# Substitutions in a minibinder against a hydrogenase maturation protease

The target was a hydrogenase maturation protease from Oceanospirillaceae.

Target sequence: MNAAIVLSLGHPLRSDDGFGERLLQRFEQRYEIPEQVLCLHGGTRPVAHYDRIAGCRWLIVLDAVRYSDAGSDLRVIDPLPVLDCERQLAVHELGLAELLQLMAVLGEAPARVSLVGAAFASLDWGPALSRALEQRLPQACERLATLLEHNGIRLRQRAPQGDPACTS

Starting binder sequence: SSPRTEAYAPIVEEVVMSGLSIEEKGRRLFERWQANGNDPDFLKALPVVYERKGVPEREAKRISAAVAKQLLPEQIAQLANALR

Every structure and effect reported here came from a computed prediction of the interface rather than from measurement.

## I76N/A77S

The predicted binding outlook for I76N/A77S was negative. In the parent sequence, I76 and A77 of binder helix 5 both rested against target E98, whereas the mutant could not be placed reliably on the target. Glutamate has a nonpolar stem beneath its charged tip, and two polar replacements may have covered it less well. Neither substitution was kept.

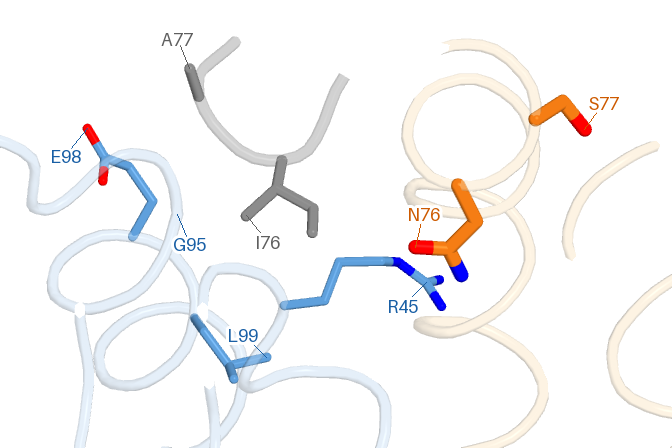
I76N/A77S is overlaid on the parent pose, with old side chains in gray, new ones in orange and target R45, G95, E98 and L99 in blue. Each close-up shows one of several predicted models, with close polar atoms joined by dashes; the text counts only contacts that most of the models share.

## L71R/I76V

Relative to the parent sequence, L71R/I76V was predicted to disfavor complex formation. Binder L71, in a loop, had only grazed target L102, while I76 lay against target E98. The mutant had no dependable pose. A charge near the target leucine or a shorter side chain at position 76 could have been responsible, and the pair was discarded.

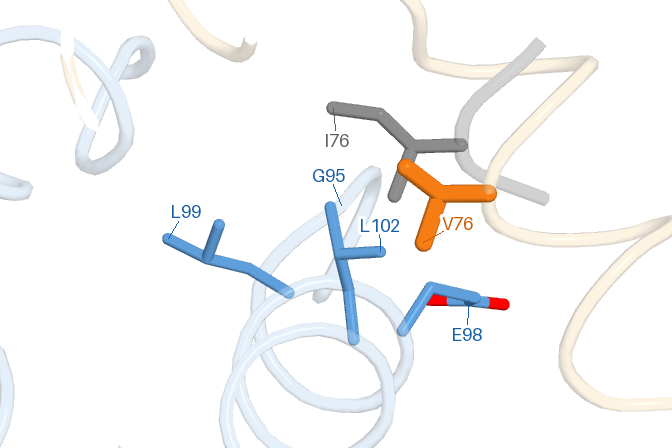
I76V is overlaid on the parent pose near target G95, E98, L99 and L102.

## A68E

With A68E, modelled binding became much worse. A68, in binder helix 4, had sat against target Y50, and no convincing complex emerged with glutamate in its place. Because this substitution was made alone, the loss could be assigned to it. A likely reason was the cost of stripping water from a carboxylate beside an aromatic ring. The parent sequence was retained.

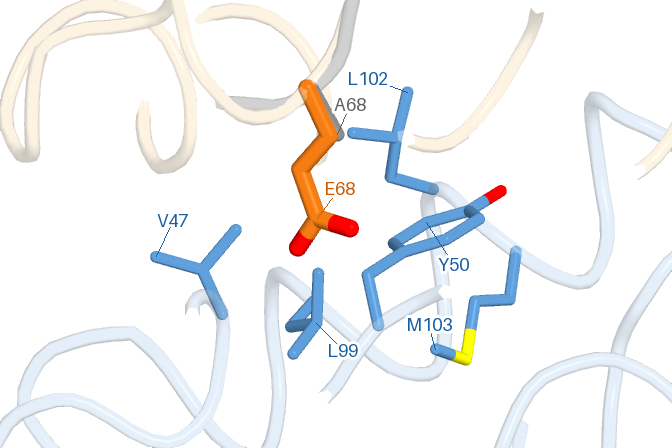
A68E is overlaid on the parent pose near target V47, Y50, L99 and L102.

## P47K/E51R

Checked in silico, P47K/E51R looked like an improvement. Both positions lay in binder helix 3. P47 had touched target L106, whereas K47 lay against target G107 and hydrogen-bonded to its backbone. Position 51 made no steady contact in either form. Elsewhere, binder L43, K61 and A68 gained contacts with target L106, D51 and L102, respectively, while binder K44 left target V105, A65 left target D51, and S64 lost its hydrogen bond to target E108.

Lysine's reach and the removal of a proline from a helix may both have helped, although a contribution from E51R could not be excluded. The mutant became the parent sequence.

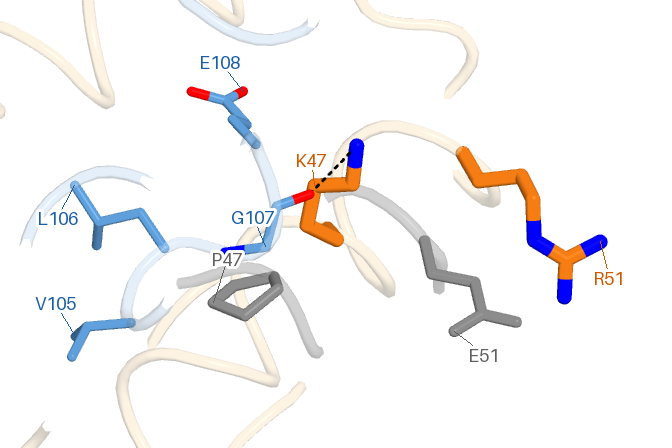
P47K/E51R is shown with target V105, L106, G107 and E108.

## A68T/I76V

The computed outlook for A68T/I76V was strongly negative. Binder A68 had contacted target Y50 and L102, and I76 had contacted target E98, Q101 and L102. The mutant gave no reliable pose. Threonine is polar and β-branched, which may have suited this helical site poorly, while valine offered less reach than isoleucine. Both substitutions were dropped.

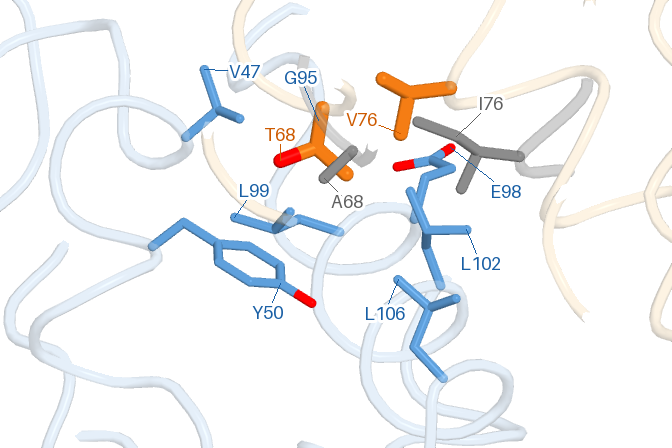
A68T/I76V is shown with target V47, Y50, E98 and L102.

## L43P/L79P

Compared with the parent sequence, L43P/L79P was predicted to disfavor the complex severely. L43 in binder helix 3 had met target L106, and L79 in helix 5 had met target V105. No trustworthy placement was found for the mutant. Proline lacks the amide hydrogen that helical hydrogen bonding requires, so the substitutions probably distorted the helices as well as removing hydrophobic contacts. The parent sequence stood.

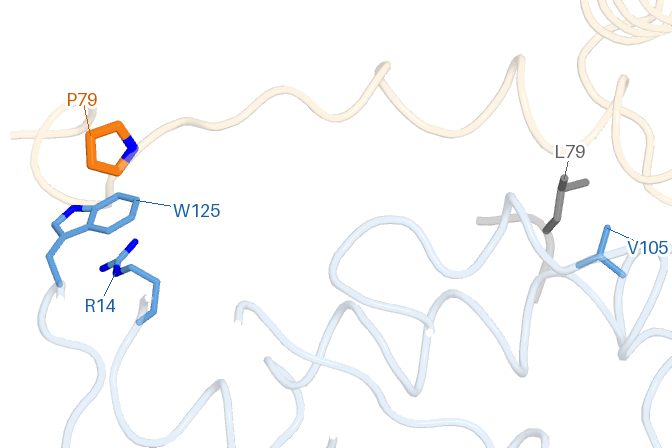
L79P is overlaid on the parent pose near target R14, V105 and W125.

## A65I/P73V

For A65I/P73V, predicted binding fell sharply. A65 in binder helix 4 had rested on target Y50, and P73 in helix 5 on target E98. The mutant's position on the target was uncertain. Added bulk at 65 or the loss of a rigid proline near the start of helix 5 might have upset the fit, but this pair could not distinguish the two. It was not carried forward.

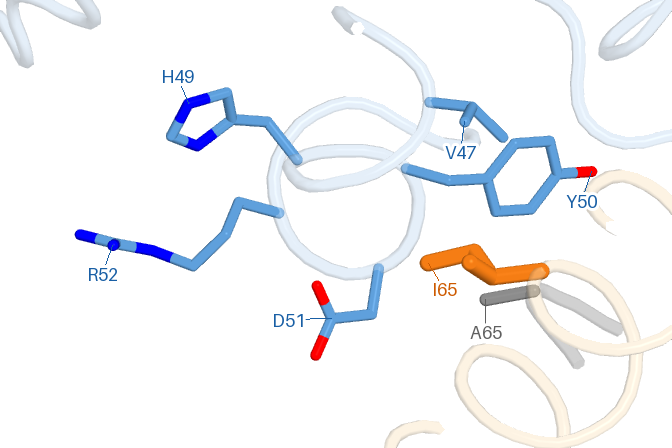
A65I is overlaid on the parent pose near target V47, H49, Y50 and D51.

## L43V/A68L

In the calculations, L43V/A68L looked like an upgrade. Binder V43 still touched target L106, and L68, like the alanine before it, touched target Y50 and L102. The pose shifted, however. Binder K47 exchanged its contacts with target G107 for a salt bridge to target E108, binder K61 and A65 gained target A54 and D51, respectively, and P73 drew away from target E98.

Leucine plausibly suited the nonpolar surroundings of position 68, but the gain could not be assigned to either substitution alone. Both entered the parent sequence.

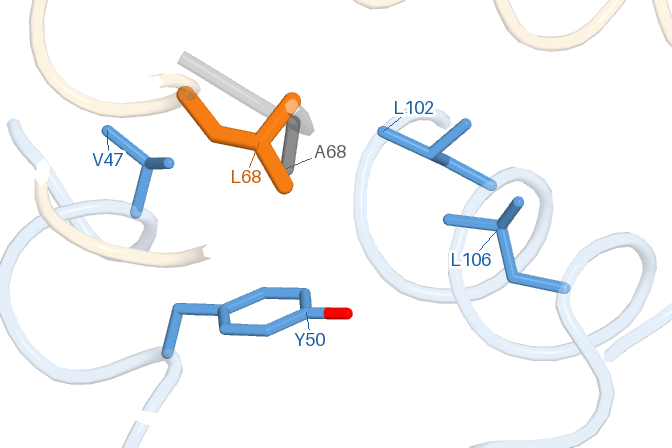
A68L is shown with target V47, Y50, L102 and L106.

## S64V

The predicted binding outlook for S64V was positive. Serine at this position in binder helix 4 had only brushed target Y50, whereas valine settled against it. Binder K61, P73 and R84 gained contacts with target Y50, E98 and V105, respectively. The K47 salt bridge was lost, as were the contacts of binder A65 with target D51 and binder I76 with target V47.

This single substitution isolated the benefit, which probably came from presenting methyl groups instead of a hydroxyl to a hydrophobic surface. V64 was kept.

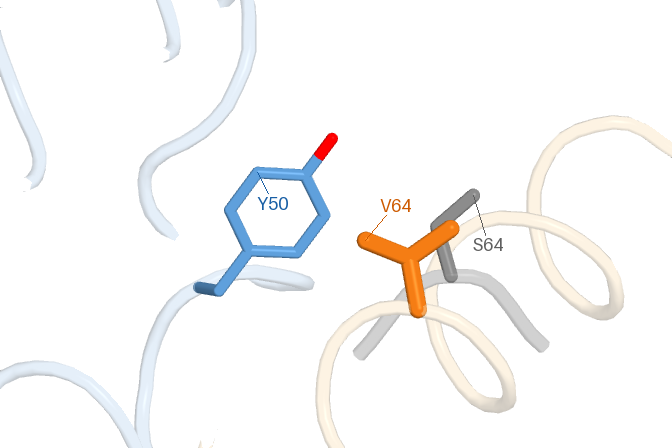
S64V is shown with target Y50.

## L68A/K69E

Relative to the parent sequence, L68A/K69E was predicted to favor complex formation. In binder helix 4, L68 had pressed on target Y50 and L102, but the restored alanine only skimmed target V47 and L102. Position 69 kept its backbone hydrogen bond to target R45 and moved its packing from target A48 to V47.

Binder K61 left target Y50 and D51 and hydrogen-bonded to the backbone of target L106. Binder V64 gained target L106, I76 regained target V47, and a close approach between like charges, binder R58 and target R52, disappeared. The smaller residue may have let the helix reseat, and glutamate may have suited the neighborhood of target R45. The two were carried forward together.

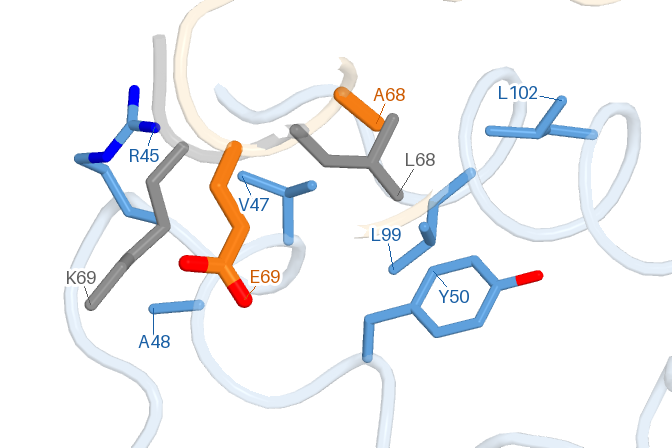
L68A/K69E is shown with target R45, V47, A48, Y50 and L102.

## A65I/R84Q

With A65I/R84Q, modelled binding stayed about where it was. Binder A65 had contacted target Y50, and I65 also reached target L102 and L106. At the binder's C terminus, R84 had lightly touched target Q101 and V105, while Q84 lay against V105. Binder A77 gained target E98, but I76 lost target V47. The added contacts brought no clear predicted benefit, so the parent sequence was unchanged.

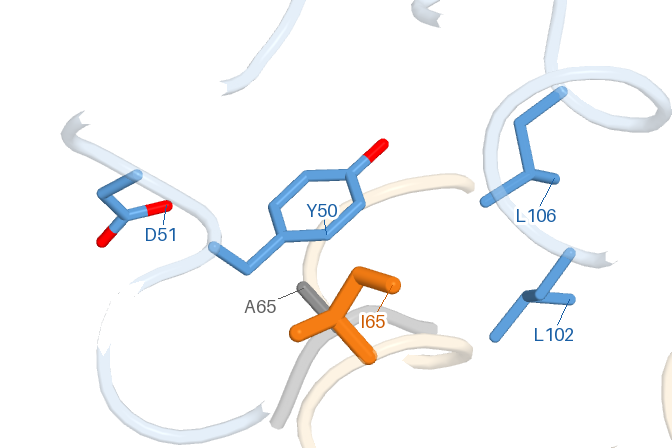
A65I is shown with target Y50, D51, L102 and L106.

## K61Y/A65I

Evaluated computationally, K61Y/A65I looked like a major downgrade. In binder helix 4, Y61 preserved the lysine's hydrogen bond to the backbone of target L106 and added packing against target L106 and E108. I65 kept target Y50 and added L102, while binder I76 again lost target V47.

These contacts did not explain so large a decline. Since A65I had been tolerated alongside R84Q, suspicion fell on K61Y or on the combination of two bulky residues. Neither was retained.

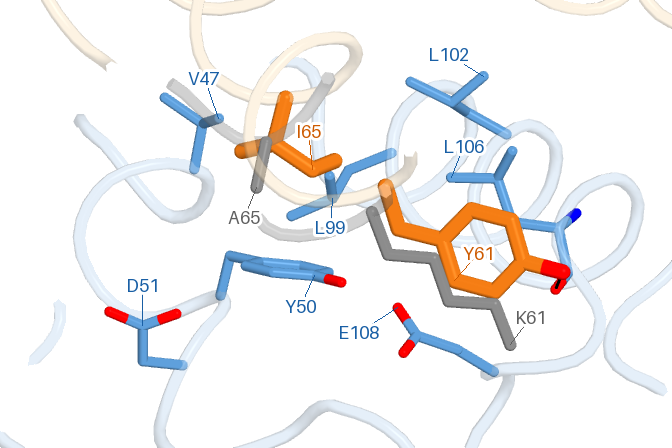
K61Y/A65I is shown with target Y50, L102, L106 and E108.

## A68W/P73R

The computed outlook for A68W/P73R was very poor. Binder A68 had made only glancing contact with target V47 and L102, and P73 had fitted against target G95 and E98. No credible pose was obtained for the mutant. Tryptophan may have been too large for a site that had earlier accepted leucine, or arginine may have failed to reproduce proline's compact fit. The parent sequence was kept.

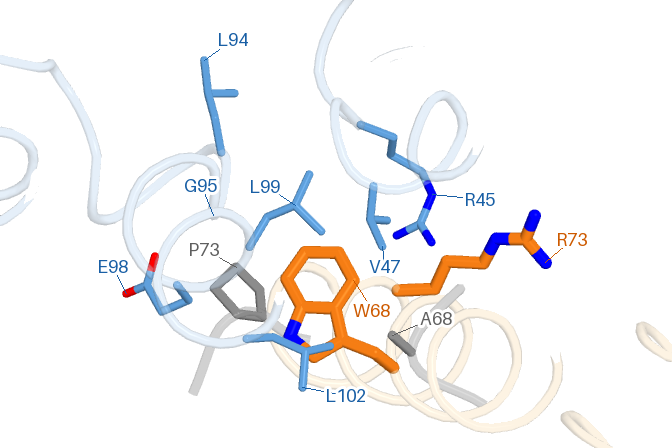
A68W/P73R is overlaid on the parent pose near target V47, G95, E98 and L102.

## R62F/A80S

Against the parent sequence, R62F/A80S was predicted to disfavor binding strongly. R62 in binder helix 4 had just reached target D51, and A80 in helix 5 had nestled against target Q101 and L102. The mutant could not be positioned with confidence. Losing a positive charge near the aspartate and introducing a hydroxyl beside the leucine were both plausible causes. The pair was rejected.

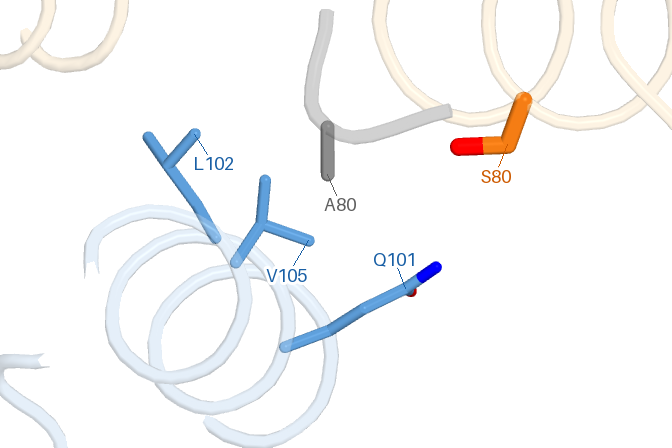
A80S is overlaid on the parent pose near target Q101, L102 and V105.

## E69Q/P73K

In the case of E69Q/P73K, expected binding became much weaker. Binder E69 had contacted target V47 and made a backbone hydrogen bond to target R45, while P73 had rested on target G95 and E98. The mutant yielded no reliable complex and was set aside. Every mutant that replaced P73 had fared badly, which suggested a role for the proline, although each also carried a second substitution.

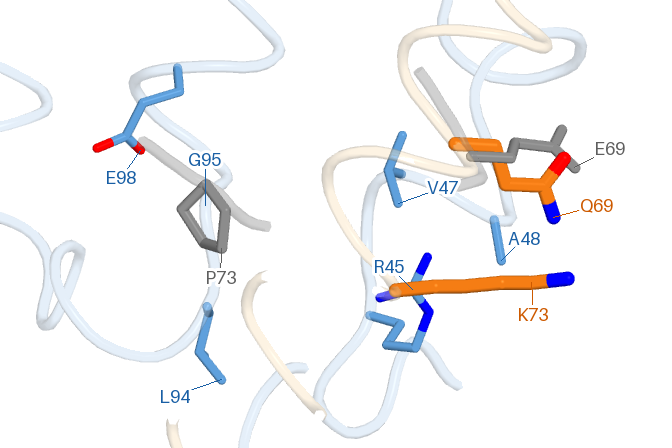
E69Q/P73K is overlaid on the parent pose near target R45, V47, G95 and E98.

## L43V/P47K/E51R/S64V/K69E

The best design was the one produced by L68A/K69E. It carried L43V/P47K/E51R/S64V/K69E, with position 68 returned to alanine. Its interface was modelled with confidence, and its predicted binding was far better than that of the starting design.

Final binder sequence: SSPRTEAYAPIVEEVVMSGLSIEEKGRRLFERWQANGNDPDFVKALKVVYRRKGVPEREAKRIVAAVAEQLLPEQIAQLANALR

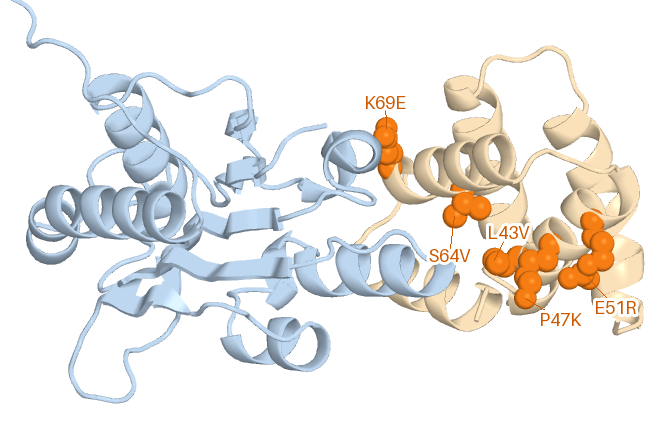
The final complex is shown with the target in pale blue, the binder in pale orange and the side chains that differ from the start as orange spheres.

The predictions favored a binder whose helices 4 and 5 covered target V47, Y50, L102 and L106 with small or medium nonpolar side chains. In helix 4, V64, the only isolated improvement, finally met target L102 and L106, and A65 met target Y50. In helix 5, P73 lay against target G95 and E98, I76 spanned target V47, E98 and L102, and L79 and A80 also touched L102. Hydrogen bonds completed the interface, from binder K61 to the backbone of target L106, from the backbone of binder E69 to target R45, and from binder N81 to target Q101.

Binder position 68 accepted alanine or leucine, depending on context, but the predictions clearly disfavored glutamate there. On the weaker evidence of paired substitutions, they also argued against threonine or tryptophan at 68, aromatic residues at 61 or 62, proline at 43 or 79, replacing P73, shortening I76, and placing polar residues at 76, 77 or 80.